# Designing a minibinder for glyoxalase

Our target was glyoxalase: MTTMVFVNFPVTDIKKSTAFYEKIGFKKNPDLSDELVSCMIWDKNFFIMLLSRARYKTFIGEKEIADTKSSSSALISFTFANAQSVKDFGKLADENGGKSIHLDNGIPEEMMYGLEVQDPDGNCLEPVWMNPEMANN

Our starting binder was: SQRKLIRRMIKKAEKLLKELKKNIDKSDGEDAEELREDIRFAEAELKILAREFKRSGGKNDDHIYKYLAPLLTFIMFLKEEQ

The two are predicted to dock like this:
């Protein structure tokens, strides 16, 4: 049985967030979606569930939803075929209501290239390419 | 509504499992047996969620959806592999 990953993100506007995720390359699964939740497909094993903040709160008991304006909660790293596809993904995010940030970590681009990408609510994705020849040293 | 979505998801899961069982009856070997075990697991889980859906009358719909979404996704994956 193959492991599947479902990342749950709280969002303030499901329609806006659904459109953002579609613009950056996710596909909506209509069988799992309605006006209060969207299931966004990246591939066979990676999904993002966009939940209203009220719906998300029902799963965390007494805890508060993290304030992603001033603090970091999680970075969701996932791999891309090459550095250019990471750059293209960041550009799509910038153009569609998100934000991309390249933080120089001192690693040459020929070895690895990654961005922090924020959705409209500040939920963080980390598209990354790692040169397979360098990773197999 | 969320109850309407959950009802549709349960019906789709039941339909896909029925189709999977039909096709697996025409197959044999180790791959077919592993798929039969996955189908049995998915059926058992679906029955639990469907029972809770009817019993809870809406009170647990958030949690039912949260478990049903991965289950239906898994069933759809099995169907695509078949």
């Amino acid at each position: 049985m193959t492991t599947m990953v479902f990342v749950n993100f709280p969002v303030t506007d499901i329609k806006k967030s659904t459109a953002f995720y579609e613009k950056i390359g996710f596909k909506k699964n209509p069988d799992l979606s309605d006006e209060l939740v969207s299931c966004m497909i990246w591939d066979k094993n990676f999904f993002i569930m966009l939940l209203s903040r009220a719906r998300y709160k029902t799963f965390i008991g007494e805890k508060e939803i993290a304030d992603t304006k001033s603090s970091s909660s999680a970075l969701i790293s996932f791999t891309f075929a090459n550095a250019q596809s990471v750059k293209d993904f960041g550009k799509l995010a910038d153009e569609n209501g998100g934000k991309s940030i390249h933080l120089d970590n001192g690693i040459p681009e020929e070895m690895m290239y990654g961005l922090e990408v924020q959705d409209p609510d500040g939920n963080c994705l980390e598209p990354v390419w790692m040169n397979p020849e360098m990773a197999n040293n | 509504s969320q109850r309407k979505l959950i009802r549709r998801m349960i019906k789709k899961a039941e339909k896909l499992l029925k189709e999977l069982k039909k096709n697996i009856d025409k197959s044999d070997g180790e791959d077919a047996e592993e798929l039969r075990e996955d189908i049995r697991f998915a059926e058992a889980e679906l029955k639990i969620l469907a029972r809770e859906f009817k019993r809870s009358g809406g009170k647990n719909d958030d949690h039912i959806y949260k478990y049903l979404a991965p289950l239906l996704t898994f069933i759809m994956f099995l169907k695509e592999e078949q």

Every structure here was computed, and every gain, loss or tie in binding is an estimate rather than a measurement.

## Mutant 1

We began by changing the binder's alanine 69 to isoleucine. The alanine, in helix 3, touched only the target's Leu32.

Computed binding went up, making this the current lead. Isoleucine also reached the target's Phe6 and Met49, probably filling hydrophobic space that a methyl group left empty. That apparently outweighed the hydrogen bonds lost at binder Asp62 and Tyr65.

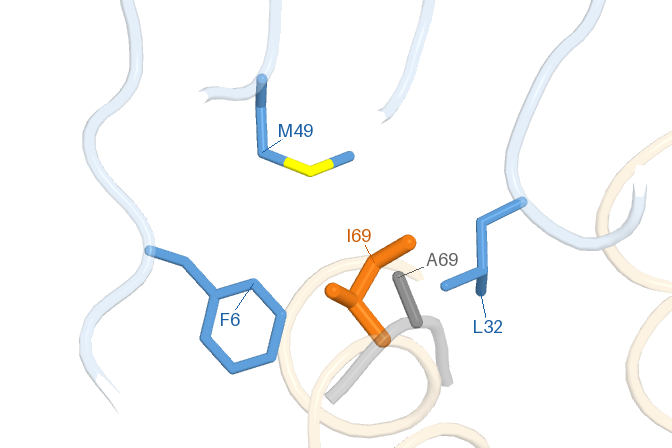
Alanine 69 to isoleucine beside Phe6, Leu32 and Met49, with the old side chain gray, the new one orange and target residues blue. Only one of the repeated predictions is pictured each time, with dashes for its possible hydrogen bonds; the text goes by what most predictions agree on, which may be fewer bonds.

## Mutant 2

Next came leucine 5 to isoleucine, lysine 66 to phenylalanine, leucine 72 to histidine and methionine 76 to glutamate. The originals touched target Asp34, Phe59, Leu32 and Asp31, respectively.

This mutant was predicted to bind worse than the current lead. Binder Phe66 found no lasting partner, while Glu76 hydrogen-bonded to target Asn29 but brought a negative charge near Asp31. Either could have contributed.

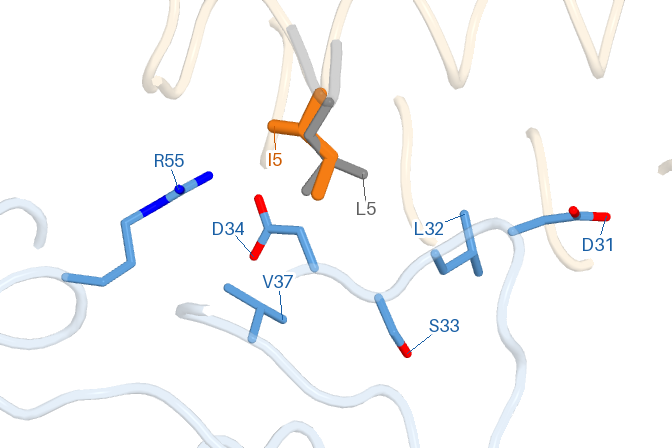
Leucine 5 to isoleucine near target Leu32, Ser33 and Asp34.

## Mutant 3

Here we changed methionine 9 to lysine, aspartate 62 to tyrosine, tyrosine 65 to phenylalanine and leucine 72 to tyrosine. Met9 and Leu72 had rested on target Leu32, the other two on Phe59.

The combination came out far behind in the prediction. It could not be placed reliably on the target, so we had no contacts to interpret.

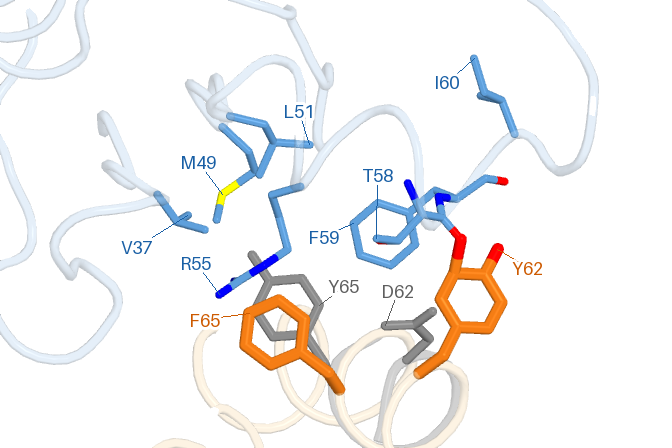
Tyrosine 65 to phenylalanine and aspartate 62 to tyrosine near target Met49, Thr58 and Phe59.

## Mutant 4

What about aspartate 62 to tyrosine alone? The aspartate lay against the target's Phe59.

Computed binding hardly moved, and we kept the aspartate. Tyrosine touched the same ring, suggesting a tolerant position and making it an unlikely sole cause of the previous drop.

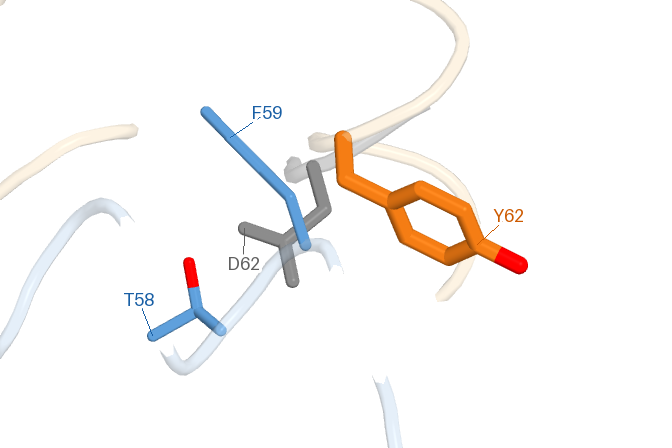
Aspartate 62 to tyrosine beside target Thr58 and Phe59.

## Mutant 5

We then took leucine 72 to phenylalanine. This helix 3 leucine sat against the target's Leu32.

The replacement was expected to reduce affinity sharply. The ring touched both Leu32 and Asp31, while binder Met76 lost contact with Asp31. Leucine's size and shape seemed to suit this target loop better.

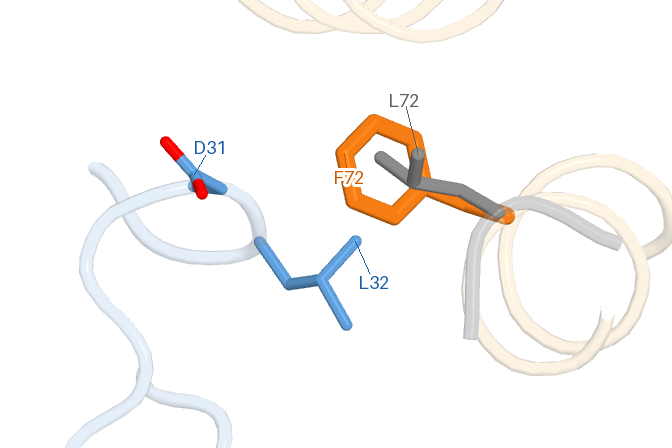
Leucine 72 to phenylalanine beside target Asp31 and Leu32.

## Mutant 6

This mutant combined glutamine 2 to aspartate, aspartate 62 to phenylalanine and lysine 66 to tyrosine. Gln2 had touched target Arg55, and the others Phe59.

Computed binding went down. Binder Phe62 still met Phe59, but Asp2 only grazed Arg55 and Tyr66 held no consistent contact. Weaker packing was a plausible cause, though we could not single out one replacement.

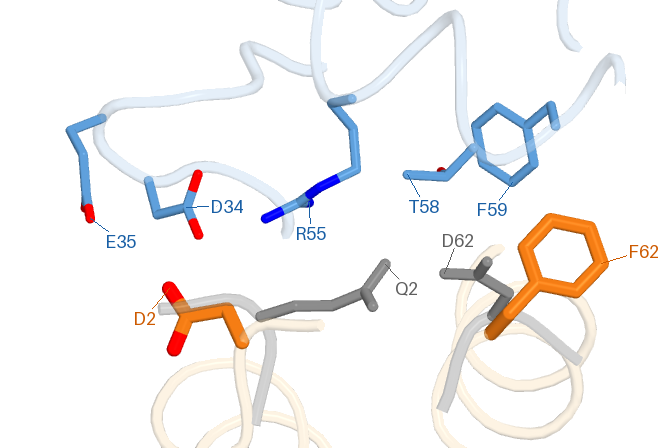
Glutamine 2 to aspartate and aspartate 62 to phenylalanine near target Arg55, Thr58 and Phe59.

## Mutant 7

Then we tried lysine 66 to leucine, at a position leaning on the target's Phe59.

The prediction was essentially a tie, so lysine stayed. Leucine preserved the contact, suggesting that lysine's hydrocarbon stretch mattered more than its charge.

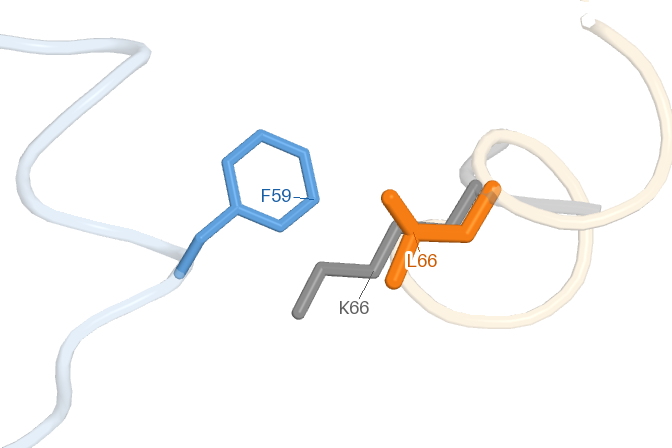
Lysine 66 to leucine beside target Phe59.

## Mutant 8

We changed serine 1 to asparagine, leucine 5 to serine and lysine 66 to methionine. Ser1 had brushed target Asp34, Glu35 and Arg55; Leu5 lay on Asp34, and Lys66 on Phe59.

The mutant came out behind in the prediction. Binder Asn1 had no regular partner, Met66 kept Phe59, and Ser5 gained a hydrogen bond to Asp34. Perhaps that bond could not repay the loss of leucine's bulk.

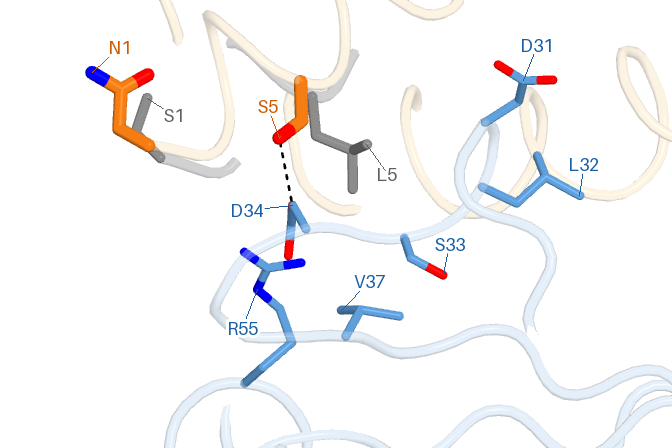
Leucine 5 to serine and serine 1 to asparagine near target Asp34 and Arg55.

## Mutant 9

Next was methionine 76 to glutamine. The methionine, late in helix 3, rested against the target's Asp31.

This was expected to enhance affinity, and it became the current lead. Glutamine hydrogen-bonded to both Asn29 and Asp31 of the target. A neutral amide probably suited this polar spot because it offered bonds that methionine could not, without glutamate's repulsion.

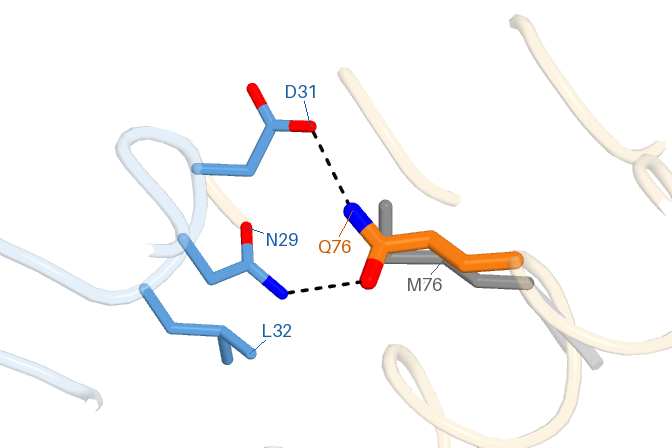
Methionine 76 to glutamine beside target Asn29 and Asp31.

## Mutant 10

Now we made glutamine 2 to leucine, tyrosine 65 to phenylalanine, lysine 66 to arginine and isoleucine 69 to valine. On the target, Gln2 had touched Arg55, Tyr65 and Lys66 had touched Phe59, and Ile69 had met Phe6, Leu32 and Met49.

Computed binding went up, and all four entered the current lead. Binder Leu2 and Val69 kept their partners, Phe65 added target Val37 and Met49, and Arg66 hydrogen-bonded to Phe59's backbone. Broader hydrophobic packing and the new bond may both have helped.

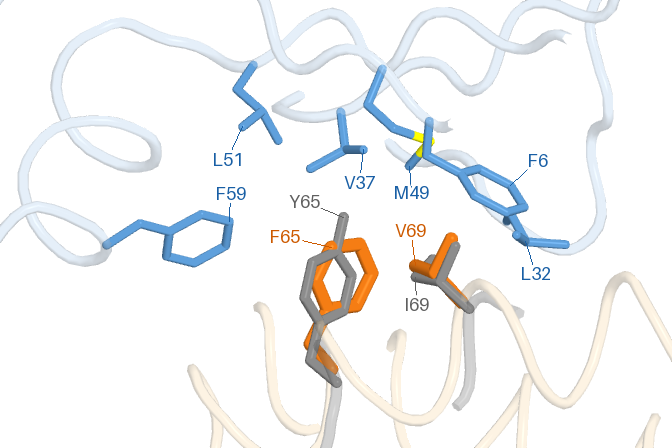
Isoleucine 69 to valine and tyrosine 65 to phenylalanine among target Phe6, Leu32, Val37, Met49 and Phe59.

## Mutant 11

We followed with leucine 5 to glutamine, aspartate 62 to leucine and glutamine 76 to methionine. The first two had touched target Asp34 and Phe59, respectively, while Gln76 bonded to Asn29 and Asp31.

The mutant was predicted to bind much worse. Binder Gln5 bonded to target Leu32's backbone and Leu62 added Thr58, but Met76 only skimmed its neighbors, and binder Arg8 and Arg66 lost hydrogen bonds. Giving up the amide at 76 probably explained part of the drop.

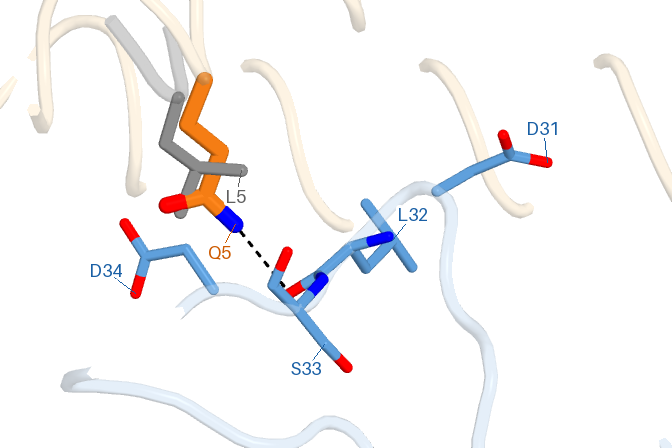
Leucine 5 to glutamine near target Leu32 and Asp34.

## Mutant 12

Here the replacements were leucine 5 to isoleucine, lysine 12 to tyrosine, phenylalanine 65 to leucine and proline 70 to alanine. On the target, Leu5 had touched Asp34, Lys12 formed a salt bridge with Asp31, Phe65 covered Val37, Met49 and Phe59, and Pro70 met Phe6.

Computed binding went down steeply, and no trustworthy arrangement emerged. Removing a salt bridge while shrinking two hydrophobic side chains may have been too much.

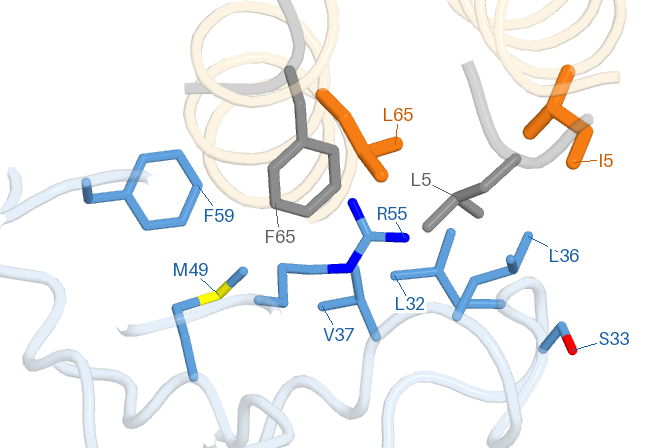
Leucine 5 to isoleucine and phenylalanine 65 to leucine near target Leu32, Val37, Met49 and Phe59.

## Mutant 13

We returned to the binder residue beside target Phe59, changing aspartate 62 to asparagine.

Predicted affinity stayed about level, and the current lead stood. Asparagine hydrogen-bonded to target Thr58, including its backbone, but binder Phe65 lost Met49 and Arg66 lost its bond to Phe59. Gains and losses may have canceled.

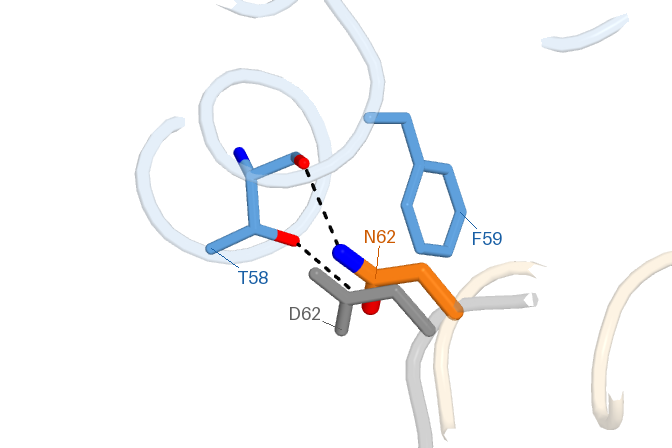
Aspartate 62 to asparagine beside target Thr58 and Phe59.

## Mutant 14

This one carried leucine 5 to arginine, phenylalanine 65 to asparagine, arginine 66 to leucine and valine 69 to isoleucine. Leu5 had touched target Asp34, Arg66 bonded to Phe59, and the other two covered the hydrophobic patch around Met49.

It came out far behind in the prediction, with its position on the target uncertain. Leu66 and Ile69 had been tolerated earlier, so suspicion fell on Arg5 and on the small, polar Asn65.

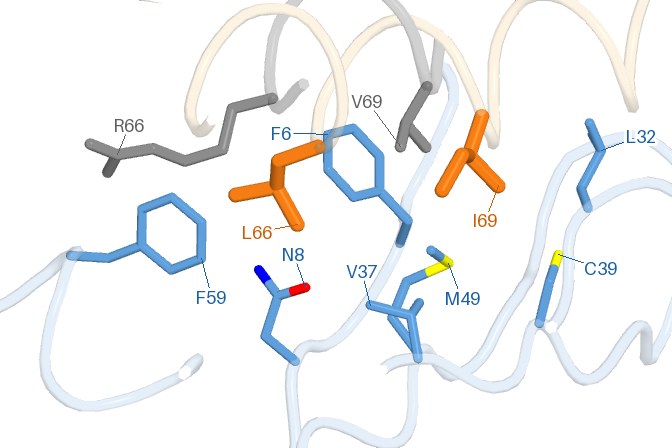
Valine 69 to isoleucine and arginine 66 to leucine near target Phe6, Leu32, Met49 and Phe59.

## Mutant 15

We changed arginine 40 to lysine, alanine 44 to serine and phenylalanine 77 to glutamine. The first two, in helix 2, had no persistent target contact; Phe77 lay against target Met4, Lys44 and Phe47.

The mutant was predicted to bind better and became the current lead. Binder Gln77 hydrogen-bonded to the backbone of target Lys44, although Arg66 lost its own bond. An amide may have suited that loop, but the helix 2 replacements, still without contacts, could have helped indirectly.

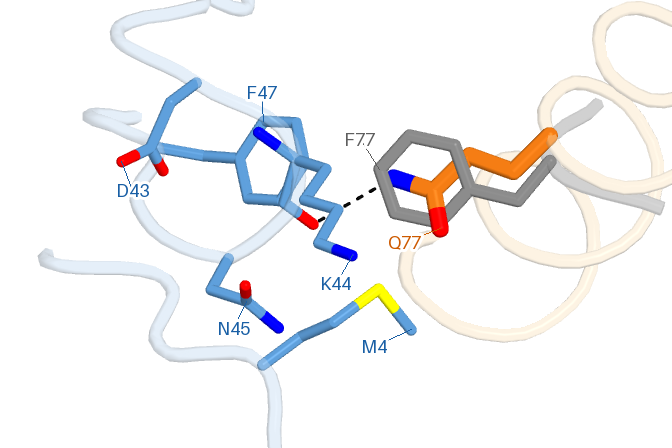
Phenylalanine 77 to glutamine near target Met4, Lys44 and Phe47.

## Mutant 16

We tried proline 70 to glycine, leucine 72 to glutamine and glutamine 77 to asparagine. The originals met target Phe6, Leu32 and Lys44, respectively.

Together they were expected to reduce affinity greatly. Binder Gln72 still touched Leu32, but Gly70 scarcely reached Phe6, and Asn77 kept its hydrogen bond without the packing. Binder Val69 also lost Leu32, and Arg8 its bond to target Pro30. The hydrophobic center had probably loosened.

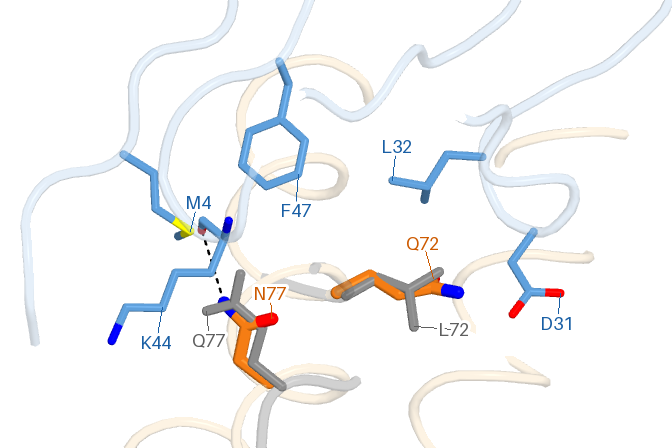
Glutamine 77 to asparagine and leucine 72 to glutamine near target Leu32 and Lys44.

## What this target wants

Mutant 15 was the best overall, with a confidently modelled interface and much stronger predicted binding than the starting binder.

Its sequence was: SLRKLIRRMIKKAEKLLKELKKNIDKSDGEDAEELREDIKFAESELKILAREFKRSGGKNDDHIFRYLVPLLTFIQQLKEEQ

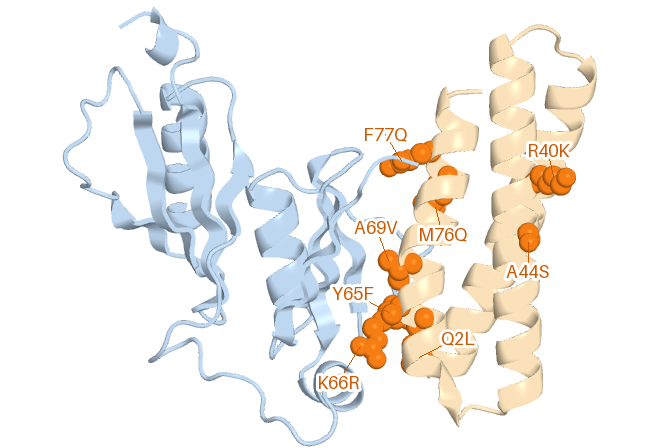
The final complex, with the target pale blue, the binder pale orange and side chains that differ from the start as orange spheres.

The predictions favored a hydrophobic center on helix 3: isoleucine or valine at binder position 69 against target Phe6, Leu32 and Met49, a phenyl ring at 65, and leucine at 72. Binder Pro70 and Thr73 also covered target Phe6, though neither was tested alone.

Around that center, they favored glutamine at 76 for target Asn29 and Asp31 and, less certainly, at 77 for the Lys44 backbone. From helix 1, Arg8 bonded to the target's Pro30 and Ser33 backbone, and Lys12 paired with Asp31. Position 62 was forgiving, and lysine, leucine or arginine served at 66.

The predictions argued most clearly against phenylalanine at 72. On evidence from combined replacements only, they also discouraged rings at 66, negative charge near target Asp31, smaller side chains at 65 or 70, and replacing Leu5.